A protein surface that mixes greasy side chains with polar groups and exposed backbone poses a double problem: a binder has to cover the nonpolar parts while replacing the hydrogen bonds that the polar parts make with water. Here that surface belongs to a nucleoside-diphosphate kinase from Paracoccaceae, and the binder is an 89-residue miniprotein.

Target sequence: MAISISPHSGIVHSFVKEPSRLRQRPVLPEADHQHLLQHLEVCEKNRGPSWTLLAYVLQNKLVNCEPVGTSVDRDIVTGGSFVTYSVGGGAATSGLLVHRARPGLLQSGVVPVASLLGATLIGMRTGHRAPLLCEDGSVKSLLVLDTVPPA

Starting binder: MSEFKRHLKKNIKDTIEAIKKGDLVKLSALVSYKGRSLPLPEKEIEKKYKEIILNVFESILEYYEENNNELEDDWIDFLINFLKFMFSR

The predicted pose of the binder on its target:
């Protein structure tokens, strides 16, 4: 039987401010967290729905992920990870997650962190789902199927 | 915040309709519960953002209905944070 600690009374259910959320906050390497801050700054200098939606996803990730100075579990998606994922229960797709994609070159198999997909993937754990915001506002279930951490 | 989240889940369909109609009075009532409330738009939302906001709501409602009328906390947190972001700009 799992035991939870309440800061208010010492009684498990009186703690009730969603203890599972408090116990399972996602983490990211500090370097990735810093790059997300830089990506958000770029979004805030631009106007339009695409920039606004990306700013939201980046800000949401920054609020929800704790930056850590130590290595993270190898199941956590970070910058440089090769990630296999499924959108909306669809076919498995793979890509290399990069903070800095080369300008003017569309590369197959690369997912920029500064994209709706990339900003959602970073910090996710393999086997977990998250809401994926699309450019038109639709929201789909994103599932991480596999993660290969950076070499 | 779980009572507030349950209130929002219960009213998600009516909230969509209030947004479509531009009924700010009904919207205010639907997103408020026991002294907690989502931010409300102070100005008319631009058409391009209104369509996006409605698509977010409709997608989450569709997910909710497809999942036996259950919605995990991370999805409702997504919606809450999205509205805070969009209505605070």
């Amino acid at each position: 039987m799992a035991i939870s600690i309440s800061p208010h009374s010492g009684i498990v259910h009186s703690f009730v401010k969603e203890p599972s959320r408090l116990r399972q906050r996602p983490v990211l390497p500090e370097a990735d967290h810093q790059h997300l801050l830089q990506h958000l700054e770029v979004c805030e200098k631009n106007r339009g729905p695409s920039w606004t939606l990306l700013a939201y996803v980046l800000q949401n990730k920054l609020v929800n992920c704790e930056p850590v100075g130590t290595s993270v579990d190898r199941d956590i998606v970070t910058g440089g990870s090769f990630v296999t994922y499924s959108v909306g229960g669809g076919a498995a797709t793979s890509g290399l997650l990069v903070h800095r994609a080369r300008p003017g070159l569309l590369q197959s198999g690369v997912v920029p962190v500064a994209s709706l997909l990339g900003a959602t993937l970073i910090g996710m754990r393999t086997g977990h789902r998250a809401p994926l915001l699309c450019e038109d506002g639709s929201v789909k279930s994103l599932l991480v199927l596999d993660t290969v951490p950076p070499a | 915040m779980s009572e507030f989240k349950r209130h929002l889940k219960k009213n998600i369909k009516d909230t969509i309709e209030a947004i479509k109609k531009g009924d700010l009075v009904k919207l205010s009532a639907l997103v408020s519960y026991k002294g907690r409330s989502l931010p409300l738009p102070e100005k008319e939302i631009e058409k391009k953002y209104k369509e996006i906001i409605l698509n977010v709501f409709e997608s989450i409602l569709e997910y909710y209905e497809e999942n036996n009328n259950e919605l995990e906390d991370d999805w409702i947190d997504f919606l809450i944070n999205f509205l805070k972001f969009m209505f605070s700009r």

Every structure and every rise or fall in binding is a computed prediction, unconfirmed by measurement. Each mutant is compared with the parent sequence, the best design up to that point.

## Mutant 1

In which direction do S59G and M86L push binding?

Prediction: Steeply downward. Binder Ser59, in helix 2, lies against target Ser138 and Val139 and hydrogen-bonds to the Val139 backbone. Glycine has no hydroxyl, and the bond disappears. In helix 3, Leu86 only grazes target Thr52, where methionine rests. The binder also shifts, so the cost may extend beyond either position.

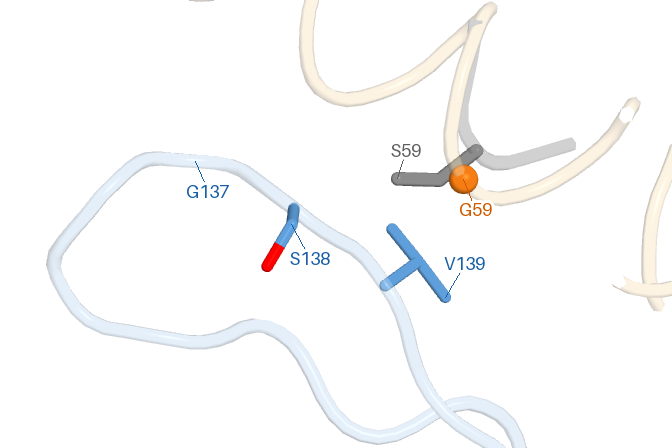
S59G, with the old side chain gray, the new residue orange, and target Gly137, Ser138 and Val139 blue. Dashes in these pictures mark polar contacts in a single prediction; some don't hold up in repeat predictions, and the text doesn't count them.

## Mutant 2

Do Y49P and D74P affect how the binder holds the target?

Prediction: They seem to; binding weakens. Binder Tyr49 touches target Pro49 and hydrogen-bonds to Thr52. Proline does neither and, lacking a backbone NH, may unsettle helix 2. In helix 3, position 74 merely skims the target before and after.

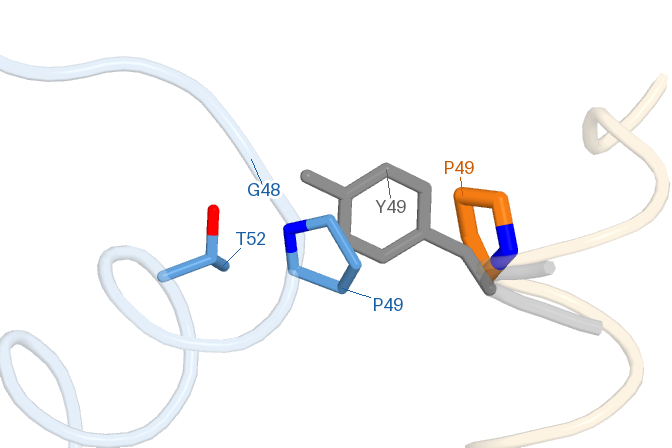
Y49P beside target Gly48, Pro49 and Thr52.

## Mutant 3

What verdict would you give N55D with D74F?

Prediction: Unfavourable; binding goes down. The new Phe74 settles against target Arg129, Ala130 and Pro131. In helix 2, however, binder Asp55 loses asparagine's hydrogen bond to the backbone of target Asp136, plausibly because a carboxylate cannot donate one. The binder moves, and its Trp75 leaves target Pro131.

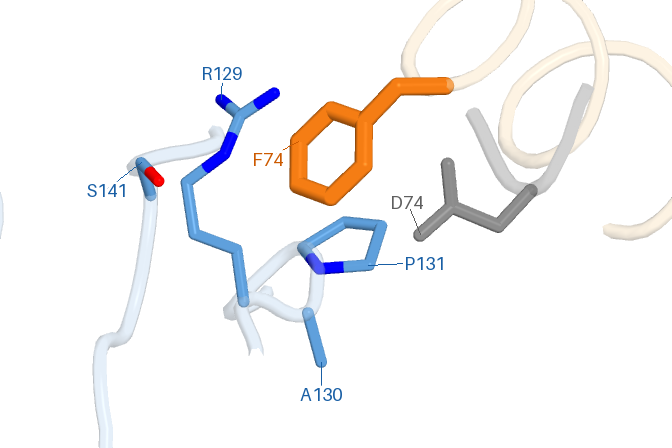
D74F beside target Arg129, Ala130, Pro131 and Ser141.

## Mutant 4

What is the expected outcome of H7N with S32P?

Prediction: Probably improved binding, and both swaps enter the parent sequence. Neither position, in helix 1 and strand 1 respectively, holds a steady target contact before or after. The binder repositions, bringing its Ile60 onto target Val139 and its Trp75 onto Ala130 while other contacts lapse. These exchanges do not clearly explain the gain.

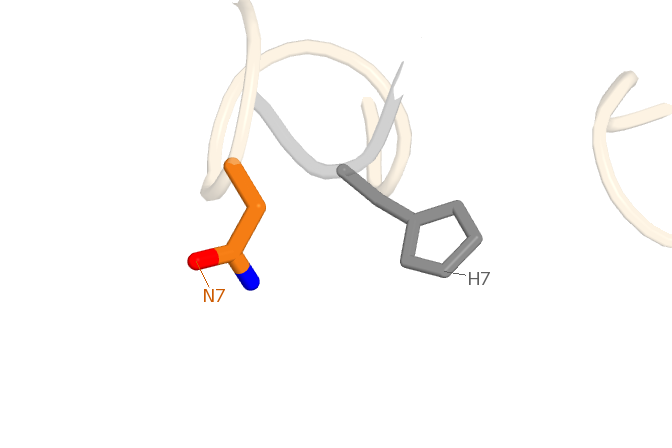
H7N, with the old binder overlaid on the new pose and no target residue near enough to draw.

## Mutant 5

Do I45K and Y49W leave affinity intact?

Prediction: No, affinity drops. Binder Trp49 keeps tyrosine's contacts with target Pro49 and Thr52 and adds Leu53, but loses the hydrogen bond to Thr52. That bond may be worth more than extra bulk, although the loop swap at 45, without steady target contact, could also contribute.

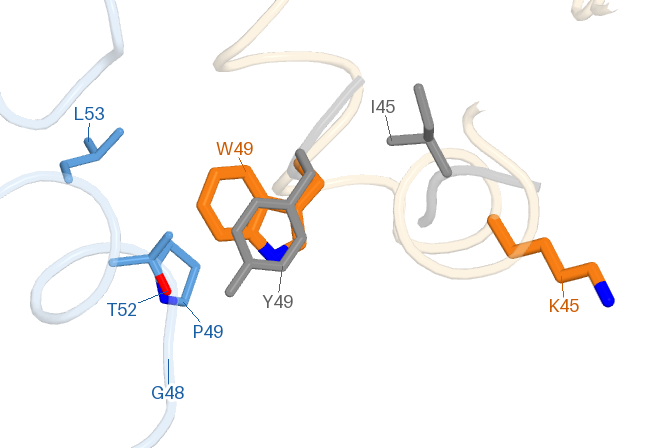
Y49W and I45K with target Pro49, Thr52 and Leu53.

## Mutant 6

Does the F78Y, F82L mutant gain or lose affinity compared with the parent sequence?

Prediction: It loses affinity. Both helix 3 positions stay against target Tyr56, and binder Tyr78 also reaches Asn60. Leu82 gives up phenylalanine's contact with target Leu53 for one with Leu133 as the binder shifts. The smaller side chain may fill this nonpolar patch less well, but neither swap is tested alone.

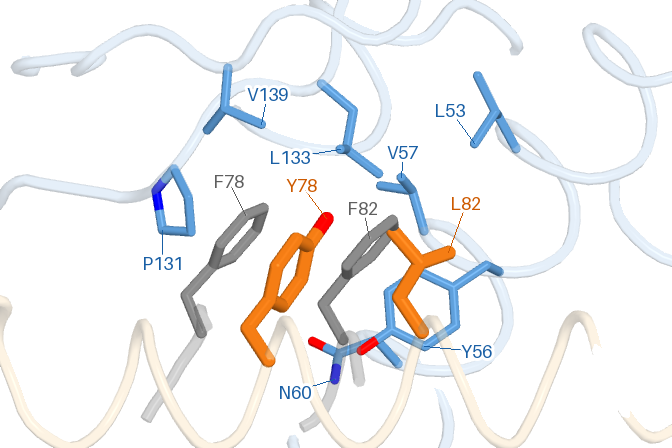
F78Y and F82L among target Leu53, Tyr56, Asn60 and Leu133.

## Mutant 7

Which way do F78Y and F85Q move binding?

Prediction: Sharply downward. Binder Tyr78 again adds target Asn60. Phe85, in the binder's helix 3, spreads across Thr52, Ala55, Tyr56 and Gln59 of a target helix. Glutamine keeps Tyr56 and hydrogen-bonds to Gln59, apparently poor compensation for the ring's broad cover.

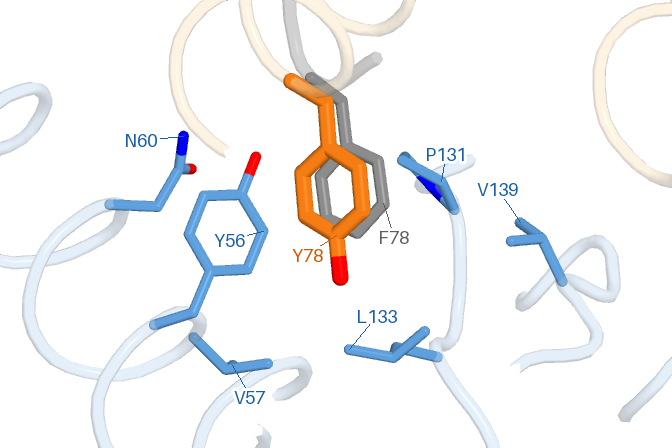
F78Y near target Tyr56, Asn60 and Pro131.

## Mutant 8

Do D73S and R89M make a difference to binding?

Prediction: They don't appear to, and neither is kept. At the binder's tail, Met89 forfeits arginine's salt bridge to target Glu44 but still leans on Thr52. Ser73, in helix 3, just brushes target Glu18. The bridge may be worth little, or gains such as a hydrogen bond from binder Asn81 to target Asn60 may offset it.

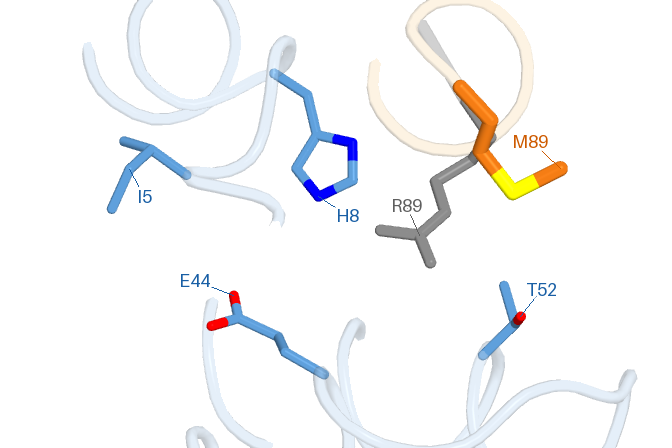
R89M near target Glu44 and Thr52.

## Mutant 9

How would you judge V56E with F78R?

Prediction: Very unfavourable; binding falls steeply. No reliable bound arrangement emerges, so the new contacts are unknown. In the parent sequence, Val56 of helix 2 sits on target Gly137 and Val139, and Phe78 on target Tyr56 and Pro131. Burying charges in these largely nonpolar places is likely to be costly.

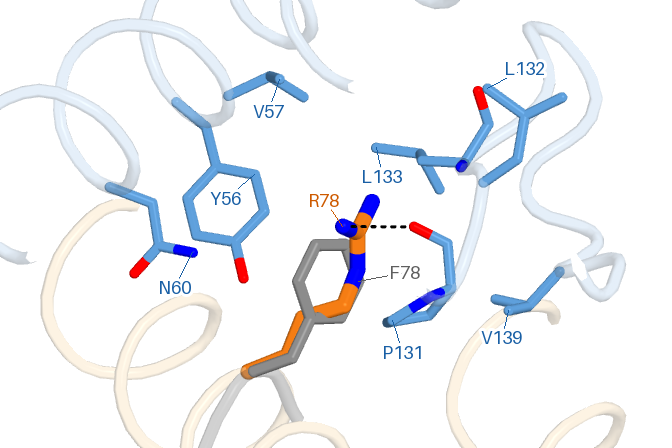
F78R with target Tyr56, Pro131, Leu133 and Val139.

## Mutant 10

What should we expect from K48V with W75L?

Prediction: Probably greatly diminished binding. In helix 2, Val48 touches target Pro49 just as lysine does. In helix 3, Trp75 spans target Ala130, Pro131, Val139 and Ser141, whereas leucine reaches only Pro131. Losing the wide indole ring is the likelier cause.

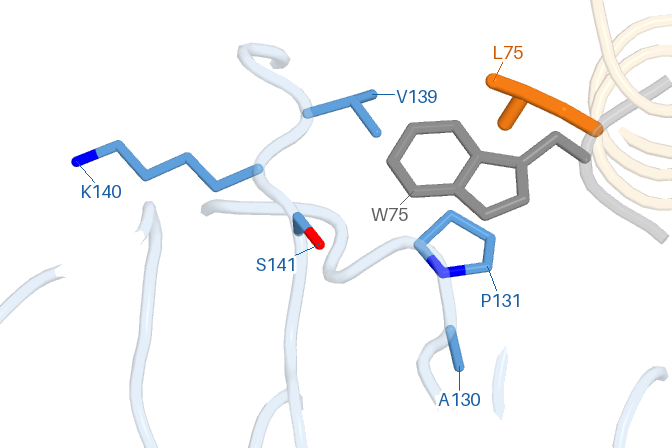
W75L against target Ala130, Pro131, Val139 and Ser141.

## Mutant 11

Is affinity preserved with N55Y and Y63S?

Prediction: No, it drops a long way. Binder Tyr55 stays on target Gly137 but, like aspartate earlier, lacks the bond to the Asp136 backbone. Further along helix 2, Ser63 loses a faint contact with target Ser141, and the binder shifts. Both mutants at 55 suggest that the amide matters, though each carries a second swap.

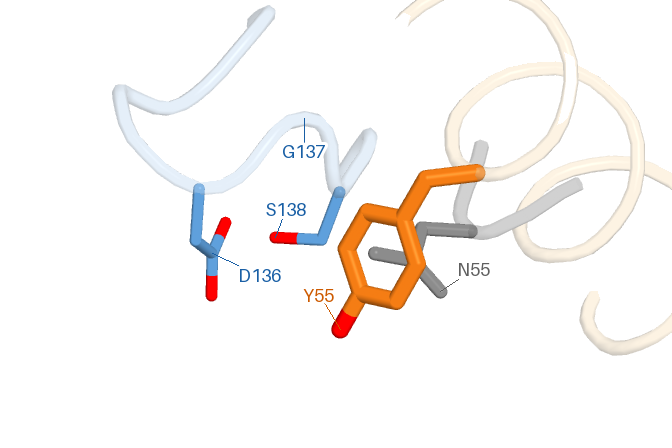
N55Y beside target Asp136, Gly137 and Ser138.

## Mutant 12

Is affinity gained or lost with F85R and M86V?

Prediction: Much of it is lost. Binder Arg85 behaves like glutamine, touching target Tyr56 and bonding to Gln59 while abandoning Thr52 and Ala55. Binder Val86 also falls short of Thr52, so both swaps withdraw from the same patch.

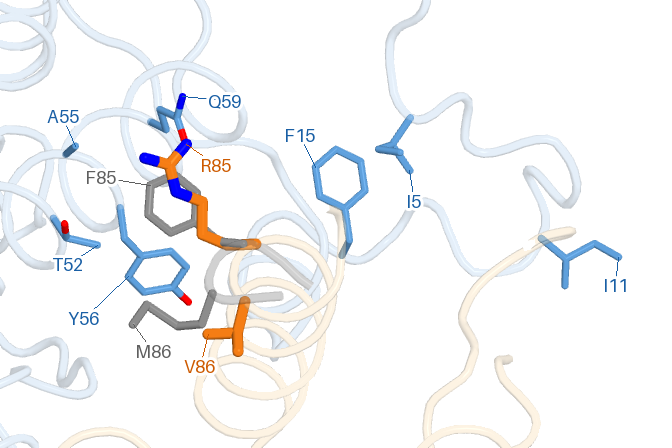
F85R and M86V facing target Thr52, Ala55, Tyr56 and Gln59.

## Mutant 13

Where do K48Y and F85K send binding?

Prediction: Downward. Binder Tyr48 retains the contact with target Pro49. Lys85 keeps target Tyr56 and hydrogen-bonds to Gln59, but leaves Thr52 and Ala55. A flexible, charged chain probably suits their methyl groups less well than a ring does.

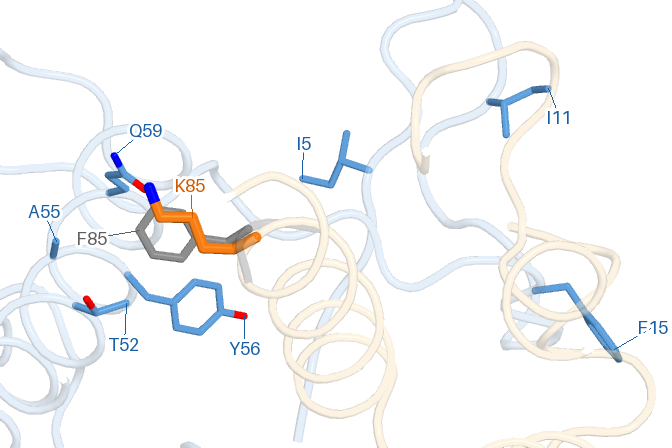
F85K facing target Thr52, Ala55, Tyr56 and Gln59.

## Mutant 14

Does binding respond to F85V with R89K?

Prediction: It seems to; binding weakens. Binder Val85 is nonpolar yet reaches only target Tyr56, suggesting that greasiness alone is insufficient. Binder Lys89 keeps arginine's charge but loses its hold on target Glu44 and Thr52, which may add to the cost.

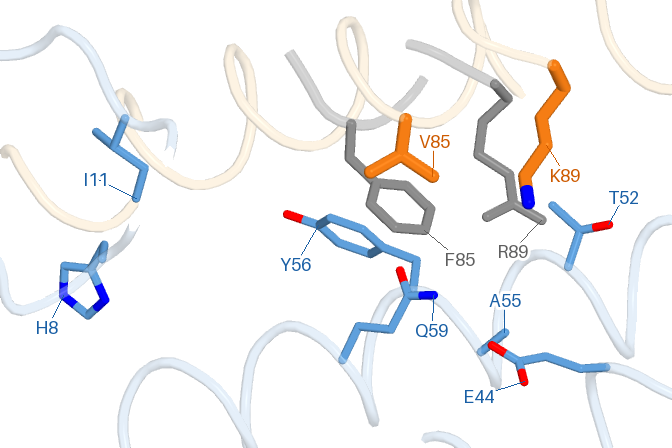
F85V and R89K with target Glu44, Thr52 and Tyr56.

## Mutant 15

What verdict do D74F and F85L deserve?

Prediction: Strongly unfavourable; binding goes far down. Binder Phe74 gains packing against target Ala130 and Pro131, but Leu85, like valine, meets only Tyr56, and the binder shifts. Every replacement at 85 so far leaves target Thr52 and Ala55, which points to the size and flatness of phenylalanine.

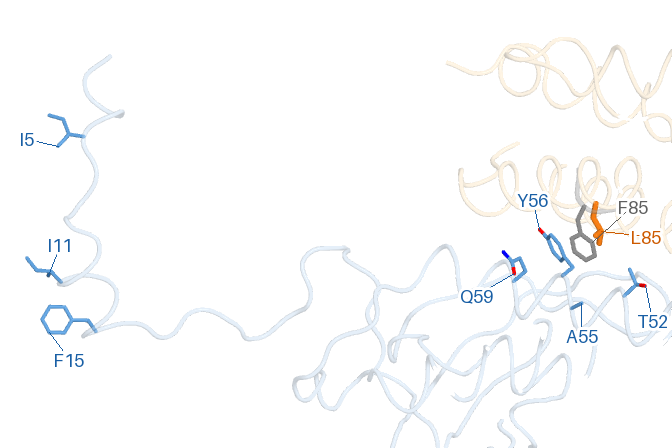
F85L facing target Thr52, Ala55, Tyr56 and Gln59.

## Mutant 16

What is the likely result of D74L with F78Y?

Prediction: Probably unchanged binding, so the parent sequence stands. Binder Leu74 rests on target Glu18, Ala130 and Pro131, while Tyr78 keeps target Tyr56 and Pro131 and adds Leu133. Tyrosine may therefore be tolerated, with its partner swaps behind the earlier losses, unless Leu74 is masking a cost.

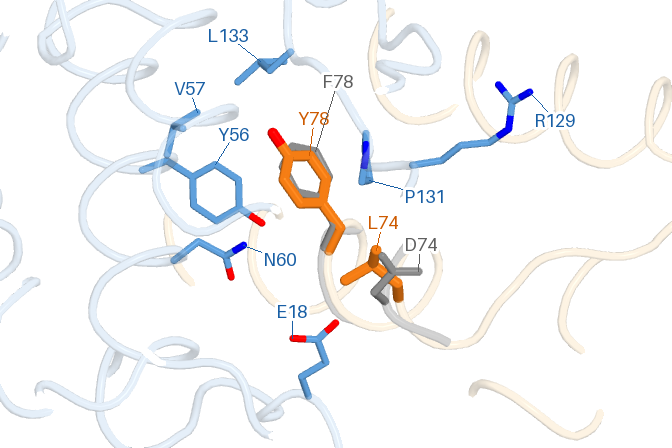
F78Y and D74L among target Glu18, Tyr56, Pro131 and Leu133.

## Mutant 17

Does affinity hold steady with D77L and F78Q?

Prediction: No, it falls heavily. The mutant cannot be placed on the target with confidence. In the parent sequence, Asp77 hardly reaches target Tyr56, whereas Phe78 lies against Tyr56 and Pro131. As with arginine at 78, replacing the ring with a polar chain is the more plausible cause.

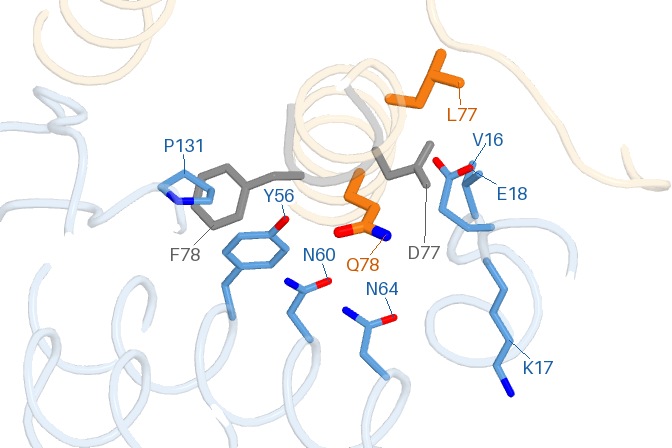
F78Q and D77L, overlaid on the earlier design's pose, near target Tyr56, Asn60 and Pro131.

## Mutant 18

Compared with the parent sequence, does L24K with L30S gain or lose affinity?

Prediction: It gains affinity, and both swaps are carried forward. Neither leucine has a steady target contact. Now Ser30, in strand 1, forms a backbone-to-backbone hydrogen bond with target Ala2, and loop residue Lys24 grazes target Pro7 and His8. In the shifted complex, binder helix 1 also meets target His13 and Phe15. Since the new bond does not use serine's hydroxyl, the swaps may act indirectly, helping the target's N-terminal segment lie along the binder.

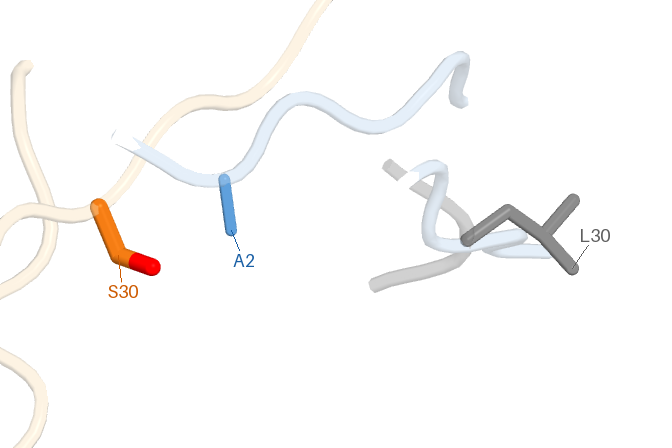
L30S beside target Ala2, with the old binder overlaid on the new pose.

## Mutant 19

In which direction do A29V and I80M take binding?

Prediction: Downward. Ile80, in binder helix 3, rests against target Lys17, and methionine loses that contact. In strand 1, Val29 brushes only target Ile3, where alanine also skims Met1 and Ala2. Binder Ile19 leaves target Ile5 too, suggesting a looser fit around the N-terminal segment.

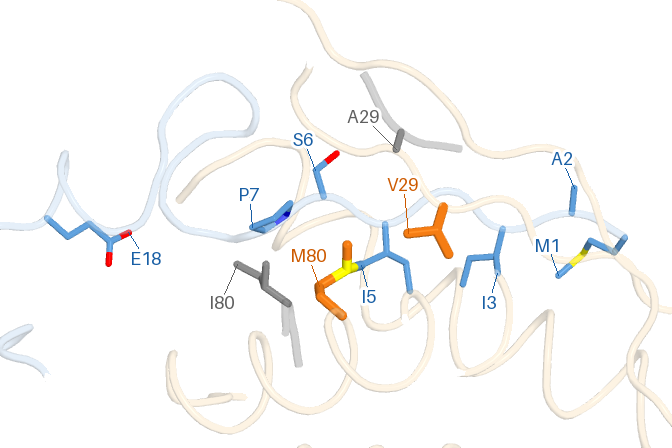
I80M and A29V with target Met1, Ala2, Ile3 and Ile5.

## What the target asks of a binder

The best design overall is mutant 18, which carries H7N, L24K, L30S and S32P. It is predicted to bind better than the start, with a confidently modelled interface.

Final binder: MSEFKRNLKKNIKDTIEAIKKGDKVKLSASVPYKGRSLPLPEKEIEKKYKEIILNVFESILEYYEENNNELEDDWIDFLINFLKFMFSR

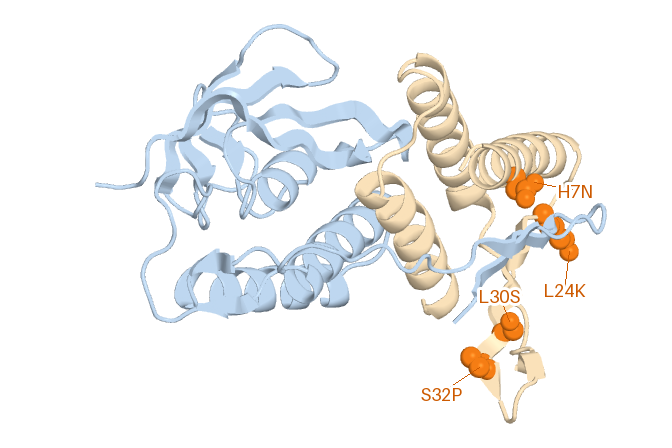
The whole final complex, with the target pale blue, the binder pale orange and the side chains that differ from the start as orange spheres.

Because the swaps come in pairs, lessons about single positions are inferences. The predictions favour broad aromatic side chains along binder helix 3: Trp75 over target Pro131 and Val139, Phe78 and Phe82 around target Tyr56, and Phe85 across the target helix from Thr52 to Gln59. Tyrosine may also serve at 78.

On helix 2 they favour side chains that make specific hydrogen bonds: Tyr49 to target Thr52, Asn55 to the backbone of target Asp136, and Ser59 to that of Val139, with nonpolar Val56 between them. They also favour the pair Asn7 and Pro32, for unclear reasons, and the polar pair Lys24 and Ser30, with which binder strand 1 bonds along the target's N-terminal strand.

The predictions argue against small or polar replacements at 85, a smaller side chain at 75, charged or amide groups at 78, and swaps that remove the helix 2 hydrogen bonds. Extra packing at 74 brings no predicted net gain in the combinations tried.